Researcher: Let's start with the surface the binder covers. The target is a PadR family transcriptional regulator from a Gemmatimonadota bacterium, and the binder is a nanobody. What does it sit on?

Modeller: Mainly two strands of the target and the loop that ends one of them, with helix residues on either side. That offers exposed backbone to pair with, greasy patches to cover, and charges of both signs. Every pose and every binding outcome we discuss is the output of a structure prediction model, not a laboratory measurement.

Researcher: Here are the two chains, each numbered straight through from its first residue.
Target: MGKYLLGEFEHLVLLTIIRLGDSAYGVSITNDLTAQTGKEVAQAATYLTLRRLEEKGWITGSAGEATAKRGGRVKRYYRITHAGLARVKESRDTLLSMWSGIGEQLS
Starting nanobody: EVQLVESGGGLVQPGGSLRLSCAASGSISSFNYLAWYRQAPGKGRELVAGITSSGSTNYADSVKGRFTISRDNAKNTLYLQMNSLRPEDTAVYYCAFEKASRRSYVSTQYWGQGTLVTVSS

Co-folded model of the target and the binder:
């Protein structure tokens, strides 16, 4: 098996894209990661990870509409691909399998 | 909305080569990810190779160094060059194209009907 798990941050970014639905763009992804993990997340780390995920074909980006705000900038919105979704599910299932039978040890 | 038609499958001896084509009814440059999958009898469908709109490629470990994915935007065709074929490569091969969806967190995926590759041994 040449592939076993997503990197931890890649996994979290993909889950955040799923959570945010049609509102997933660089700033909103970083903000949601910070809120959900309780850890400061650098915007640059998010952008580098989004680039890597897109290059792997696991997410796709498209230009969004300009904001209603005057002079607003066009945001790049992200969607997970079916290839990315399969990768997330595979990683989840592997982790759940490894968690199996150790819950009592952690309680 | 887009129709995909695979061709180039057939019967080939071990060690032989085949080139699969996936012709699209519309522009393939509008898609973000183009891929080949395969399904052997009694098994699930597995990713074989993919290529992004930027040209980045990925391959299943079982085919690395033997298969090459490529695309021709002018002909709206995706290709899979398969060299050094083995009996375990026997499967129905499908192309699948994905592009961003306005309605869902997941992209829209389109499938072809498949082309059979048989490697006799």
């Amino acid at each position: 098996m040449g592939k076993y798990l997503l990197g931890e941050f890649e996994h979290l970014v993909l889950l955040t894209i799923i959570r945010l639905g049609d509102s997933a763009y660089g700033v909103s992804i970083t903000n949601d990661l910070t809120a959900q993990t309780g850890k400061e997340v650098a915007q640059a780390a998010t952008y580098l990870t989004l680039r890597r995920l897109e290059e792997k074909g696991w997410i796709t980006g498209s230009a969004g509409e300009a904001t209603a705000k005057r002079g607003g900038r066009v945001k790049r919105y992200y969607r997970i691909t079916h290839a990315g979704l399969a990768r997330v599910k595979e990683s989840r299932d592997t982790l759940l399998s490894m968690w199996s039978g150790i819950g009592e040890q952690l309680s | 909305e887009v129709q995909l038609v695979e061709s180039g499958g057939g019967l080939v001896q071990p060690g032989g080569s085949l080139r699969l084509s996936c012709a699209a009814s519309g522009s393939i440059s509008s898609f973000n990810y183009l891929a080949w999958y395969r399904q052997a009898p009694g098994k699930g469908r597995e990713l074989v190779a993919g290529i992004t709109s930027s040209g980045s490629t990925n391959y299943a470990d079982s085919v690395k160094g033997r298969f090459t994915i490529s695309r021709d935007n002018a002909k709206n065709t995706l290709y899979l060059q398969m060299n050094s074929l083995r009996p375990e490569d026997t499967a129905v091969y499908y192309c699948a194209f994905e592009k961003a969806s306005r309605r869902s967190y997941v992209s829209t995926q389109y499938w072809g009907q498949g082309t059979l590759v048989t490697v006799s041994s």

Researcher: The first design has two swaps, Y59->F in CDR2 and Y105->M in CDR3. What do the old residues do?

Modeller: Y59 has no steady contact with the target. Y105 packs on the target's I18 and I80 and pairs with I80 backbone to backbone. With both swaps, predicted affinity is lower, so the starting nanobody stays the working design. The model no longer places either residue reliably. A likely reason is that methionine lacks the aromatic ring that covers I18 and I80.

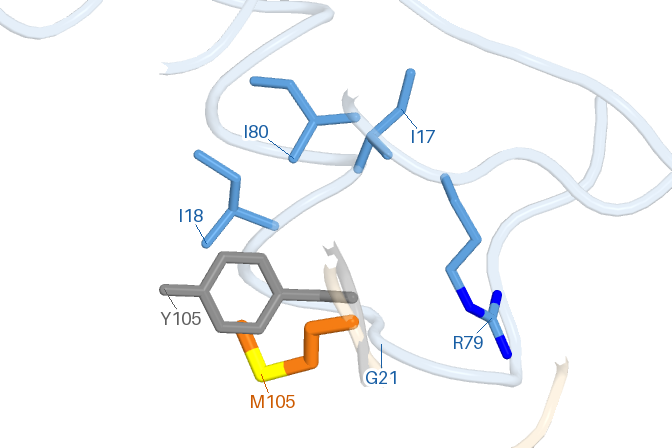
Close-up of Y105->M, with the old side chain in gray, the new one in orange and target residues including I18 and I80 in blue. Dashes in these pictures mark polar contacts in a single prediction; a bond that most other predictions lack is treated as absent in the text.

Researcher: Next, S56->G in CDR2, with A100->G and S101->N in CDR3. S56 packs on the target's E55, A100 lightly touches T60, S62 and R79, and S101 hydrogen-bonds to R79 through its own backbone.

Modeller: The trio is predicted to be tolerated, with affinity about level, and the working design is unchanged. G56 makes only slight contact with E55, and G100 keeps just a light touch on T60. N101 still bonds to R79, which makes sense if the backbone, not the side chain, does that job.

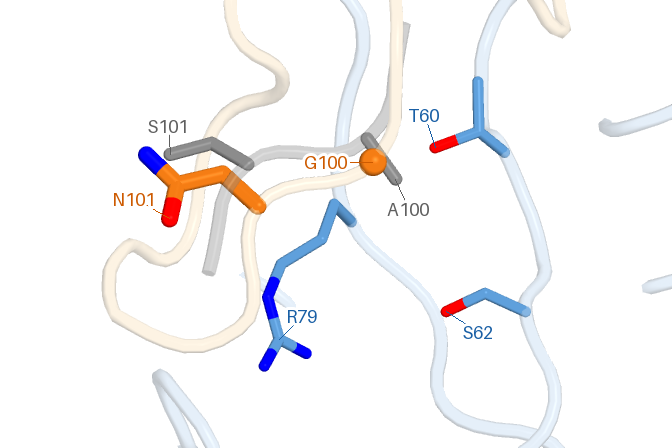
Close-up of A100->G and S101->N beside the target's T60, S62 and R79.

Researcher: What about R103->S, T108->P and Q109->R, all in CDR3?

Modeller: R103 has no steady contact, T108 only grazes the target's H82, and Q109 packs on H82. Together the swaps are predicted to be damaging, and we stay with the working design. None of the three new residues gets a dependable position, so the contacts don't say which swap is responsible.

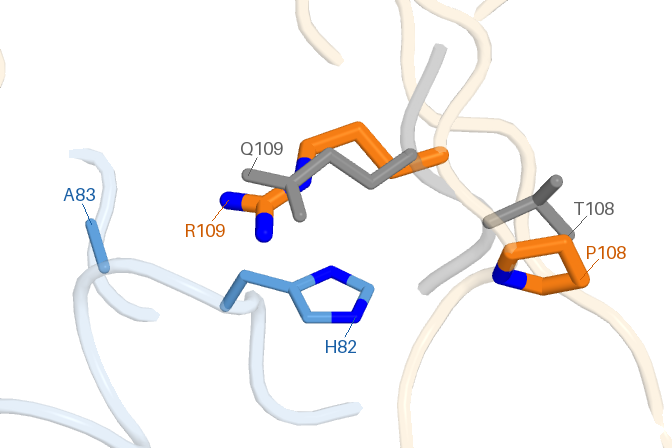
Close-up of T108->P and Q109->R beside the target's H82 and A83.

Researcher: Then S104->D and V106->W, also in CDR3. S104 bonds to the target's R79 through its backbone, and V106 packs on I80 and H82.

Modeller: The modelled interface deteriorates, and the pair is dropped. Neither new residue has a trustworthy placement. Tryptophan is much larger than valine, so it may simply not fit the space against I80 and H82, though S104->D could share the blame.

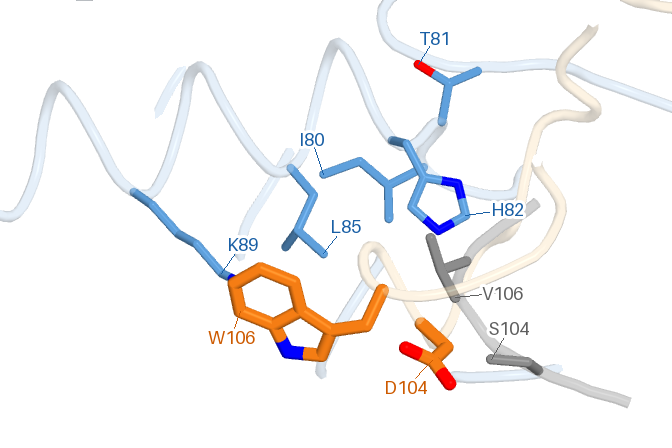
Close-up of S104->D and V106->W, laid onto the earlier design's pose, near the target's I80, H82 and L85.

Researcher: The next design takes one residue from each loop: Y33->W in CDR1, T52->R in CDR2 and S107->R in CDR3.

Modeller: Y33 packs on the target's G57, and T52 on E55. S107 pairs with I80 backbone to backbone and also bonds to H82 through its backbone. Predicted affinity is lower with the three swaps, and the working design stands. The model loses its grip on all three positions. One plausible cause is bulk, since arginine is far larger than the serine lying close to the target's strand at 107.

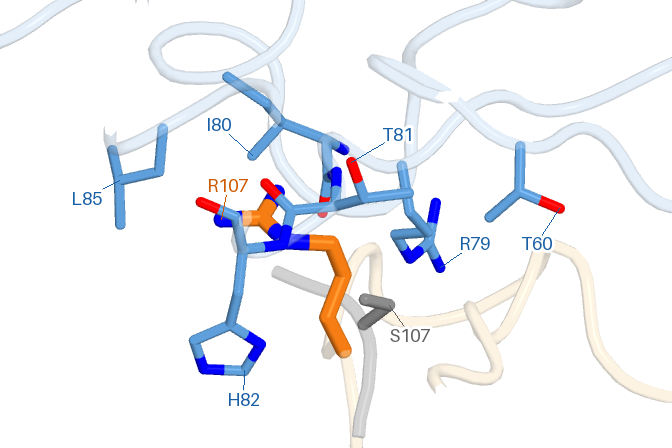
Close-up of S107->R, laid onto the earlier design's pose, near the target's R79, I80 and H82.

Researcher: Now N32->T in CDR1 and E98->L in CDR3. N32 packs on the target's T60. E98 packs on T81 and H82, and its side chain hydrogen-bonds to H82, including the backbone there.

Modeller: This pair is predicted to be damaging, so neither swap is kept. No reliable contacts replace the old ones. Leucine has no charge and cannot hydrogen-bond through its side chain, which probably costs the link to H82.

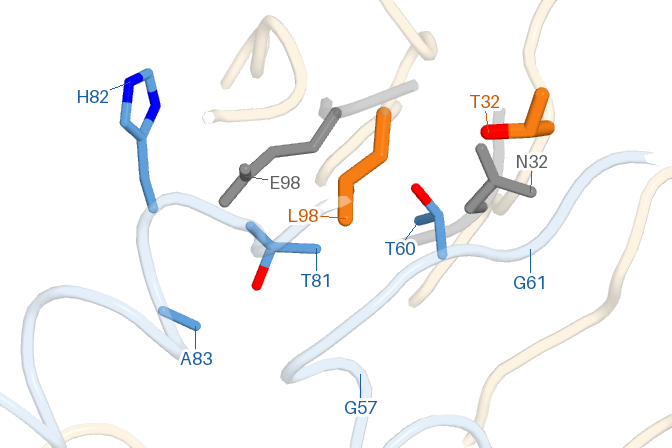
Close-up of N32->T and E98->L near the target's T60, T81 and H82.

Researcher: Next come S56->F in CDR2 and Y105->W in CDR3. S56 packs on E55, and Y105 on I18 and I80.

Modeller: The modelled interface improves, and both swaps enter the working design. F56 still packs on E55. W105 covers I18 and I80 and adds L85. A larger aromatic surface over those greasy residues is a reasonable explanation, but the two swaps are not tested apart.

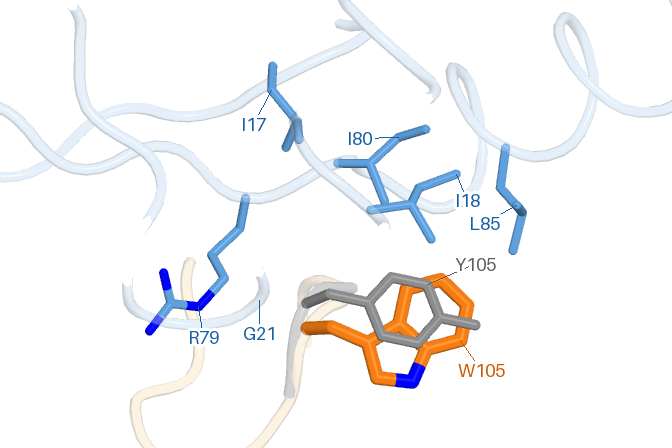
Close-up of Y105->W near the target's I18, I80 and L85.

Researcher: On that background, consider Y33->H in CDR1, with T52->W and N58->T in CDR2.

Modeller: Y33 now packs on the target's G57 and A83, T52 packs on E55, and the side chain of N58 hydrogen-bonds to the backbone of K56. The result is a large drop in predicted affinity, and all three are rejected. No confident contacts survive at these positions. Threonine is shorter than asparagine and may not reach K56, but the other two swaps could matter just as much.

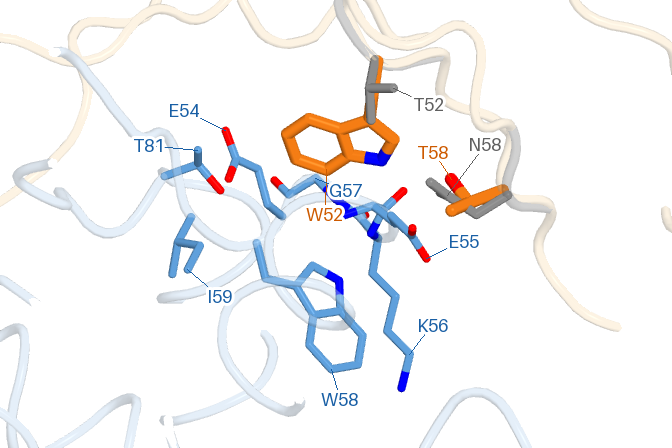
Close-up of T52->W and N58->T, laid onto the earlier design's pose, near the target's E55 and K56.

Researcher: And F56->P in CDR2, with E98->D and R102->Q in CDR3? F56 packs on E55. E98 packs on T81 and H82, and its side chain bonds to H82 and to the backbone of H82 and A83. R102 touches R79 lightly.

Modeller: Predicted affinity is lower, and the working design holds. P56 still packs on E55, and Q102 still brushes R79. W105 even gains a backbone pairing with I80. D98, however, only grazes T81 and H82. Aspartate carries the same charge as glutamate on a shorter side chain, so reach is the likely problem.

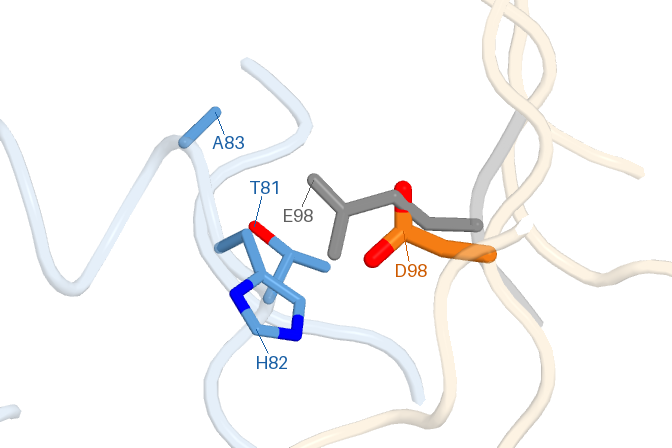
Close-up of E98->D near the target's T81, H82 and A83.

Researcher: Try A100->M and R103->S, both in CDR3. A100 has only a light touch on T60, and R103 has no steady contact.

Modeller: Together they are predicted to be advantageous, and both are carried forward. M100 packs on the target's T60, S62, Y77, Y78 and R79, while S103 still touches nothing steadily. The unchanged R102 also gains side-chain hydrogen bonds to S62 and to the backbone of A63. The long, greasy methionine probably fills space that alanine leaves open.

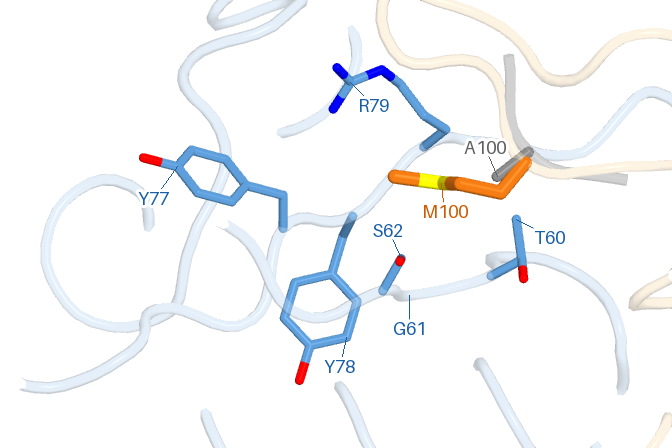
Close-up of A100->M near the target's T60, S62, Y77, Y78 and R79.

Researcher: Next, T52->A and N58->D in CDR2, with V106->Y in CDR3.

Modeller: T52 lightly touches the target's E54, E55 and G57, N58 holds the backbone of K56, and V106 packs on I80 and H82. The modelled interface deteriorates badly, and nothing is kept. The new residues have no settled pose. Aspartate may be poorly placed at 58, because it brings negative charge near E54 and E55, but the swaps are not separated.

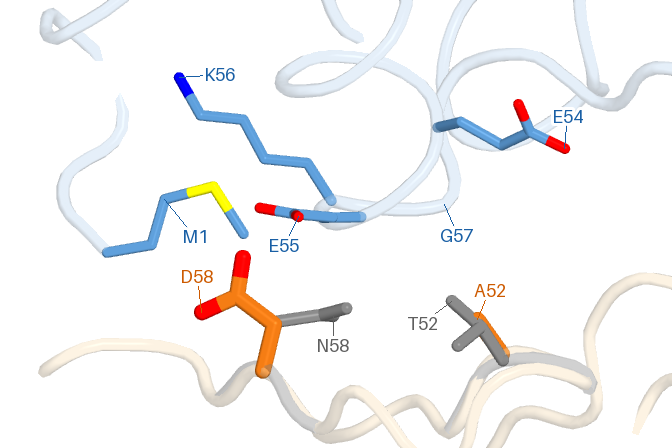
Close-up of T52->A and N58->D, laid onto the earlier design's pose, near the target's E54, E55 and K56.

Researcher: What if two CDR3 residues become isoleucine, R102->I and W105->I? R102 bonds to S62 and the backbone of A63 through its side chain, and to R79 through its own backbone. W105 packs on I18, I80 and L85.

Modeller: Predicted affinity is much lower, and the working design is untouched. Neither isoleucine is placed with confidence. Isoleucine is greasy but has no aromatic ring, so it likely covers less of the target than tryptophan. Losing the polar R102 side chain may hurt too.

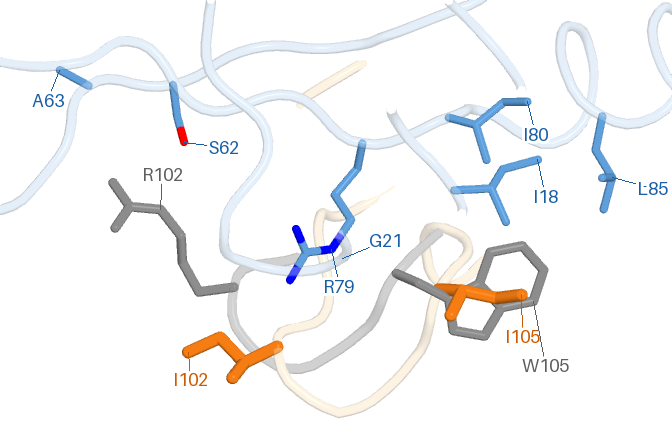
Close-up of R102->I and W105->I near the target's I18, S62, I80 and L85.

Researcher: Now N32->R and Y33->F in CDR1, with V106->I in CDR3. N32 packs on T60, Y33 on G57 and A83, and V106 on I80 and H82.

Modeller: The trio is predicted to be advantageous and becomes part of the working design. R32 keeps T60 and adds a side-chain hydrogen bond to the backbone of G61, although it sits near the like-charged R76. F33 keeps the contacts of Y33. I106 packs on I80, T81, H82 and L85. Isoleucine is slightly larger than valine, which may explain the wider contact, but credit belongs to the group.

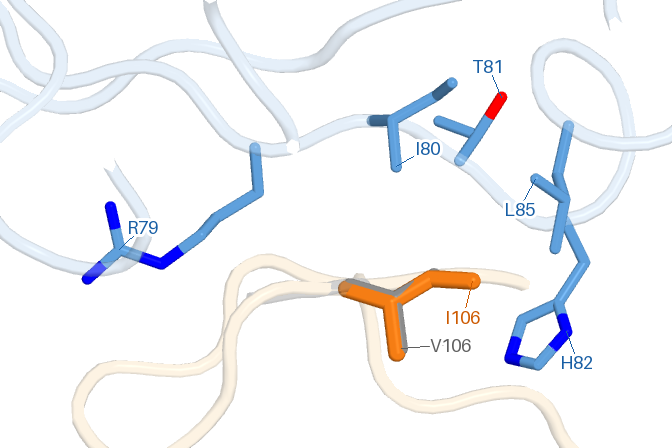
Close-up of V106->I near the target's I80, T81, H82 and L85.

Researcher: From there, R32->K in CDR1 and S101->I in CDR3. R32 has the contacts just described, and S101 still bonds to R79 through its backbone.

Modeller: The pair is predicted to be strongly damaging, so R32 and S101 stay. Both new residues lack a dependable pose. Lysine keeps the positive charge, so charge alone probably isn't what position 32 needs. The bulky, greasy I101 may be equally at fault.

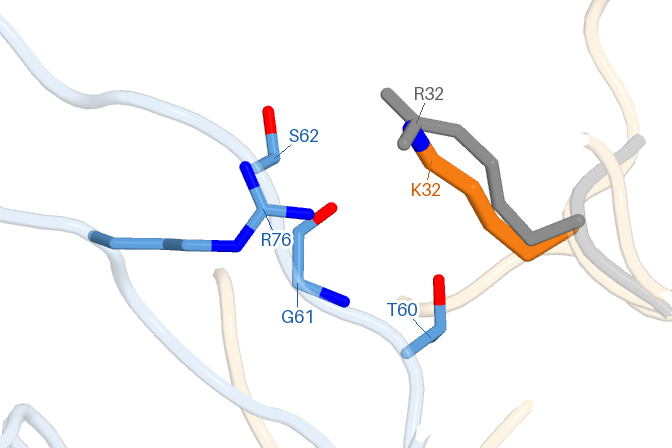
Close-up of R32->K, laid onto the earlier design's pose, near the target's T60, G61 and R76.

Researcher: Then E98->W and R102->D in CDR3. E98 packs on T81 and H82 and bonds to the backbone of H82 and A83. R102 now lightly touches D22 and R79.

Modeller: Predicted affinity falls sharply, and the working design remains. Neither replacement is confidently positioned. Tryptophan is bulky and uncharged where a compact acid had been bonding, a probable reason for the loss, with R102->D as a possible second cause.

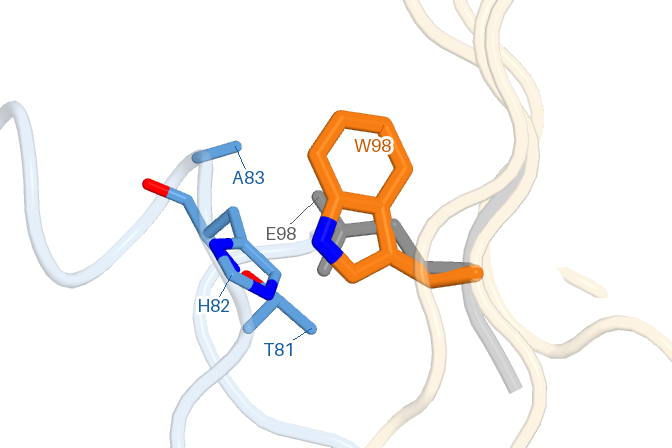
Close-up of E98->W, laid onto the earlier design's pose, near the target's T81, H82 and A83.

Researcher: And R32->Q and F33->G in CDR1, with F56->K in CDR2? R32 packs on T60 and bonds to the backbone of G61, F33 packs on G57 and A83, and F56 on E55.

Modeller: The modelled interface is far worse, and all three are turned down. The model cannot settle the new residues. Glycine has no side chain to pack on G57 and A83, which likely contributes. K56 could in principle attract E55, but any such benefit doesn't rescue the design.

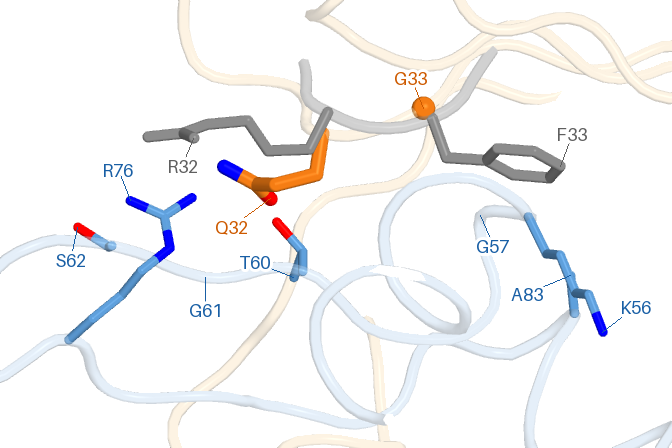
Close-up of R32->Q and F33->G, laid onto the earlier design's pose, near the target's G57, T60, G61 and A83.

Researcher: So which design is the overall best?

Modeller: The one carrying N32->R, Y33->F, S56->F, A100->M, R103->S, Y105->W and V106->I. Its predicted affinity is far higher than the starting nanobody's, and its modelled interface is confident.
Final nanobody: EVQLVESGGGLVQPGGSLRLSCAASGSISSFRFLAWYRQAPGKGRELVAGITSSGFTNYADSVKGRFTISRDNAKNTLYLQMNSLRPEDTAVYYCAFEKMSRSSWISTQYWGQGTLVTVSS

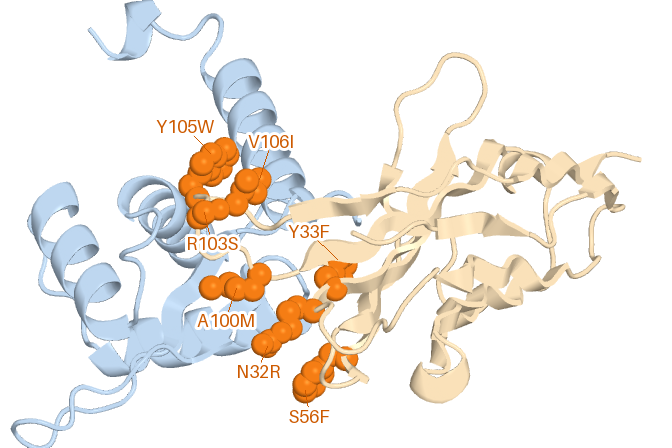
The whole final complex, with the target in pale blue, the binder in pale orange and the side chains that differ from the start as orange spheres.

Researcher: What does this target want from a binder?

Modeller: The predictions favor a CDR3 that lies along the target's strand, with S101, S104 and S107 bonding through their backbones to R79, I80 and H82. Asparagine is tolerated at 101, while bulkier or charged replacements at these positions appear only in losing designs.

Around that, they favor a broad aromatic at 105, over I18, I80 and L85, and a mid-sized greasy residue at 106, where both larger aromatics coincide with losses. A long, greasy side chain suits 100. Glutamate suits 98, where shorter, greasy and bulky aromatic replacements all accompany lower predicted affinity.

In CDR1, they favor arginine at 32 and phenylalanine or tyrosine at 33. In CDR2, asparagine at 58 holds K56, threonine at 52 is best left alone, and phenylalanine at 56 belongs to the best design, though its own share is unproven.

Researcher: And what should a designer avoid?

Modeller: Avoid trading a side chain that bonds for one that only resembles it in charge or size, and avoid forcing bulk against the strand. Most swaps were tried in groups, so these are leanings, not proof about any single residue.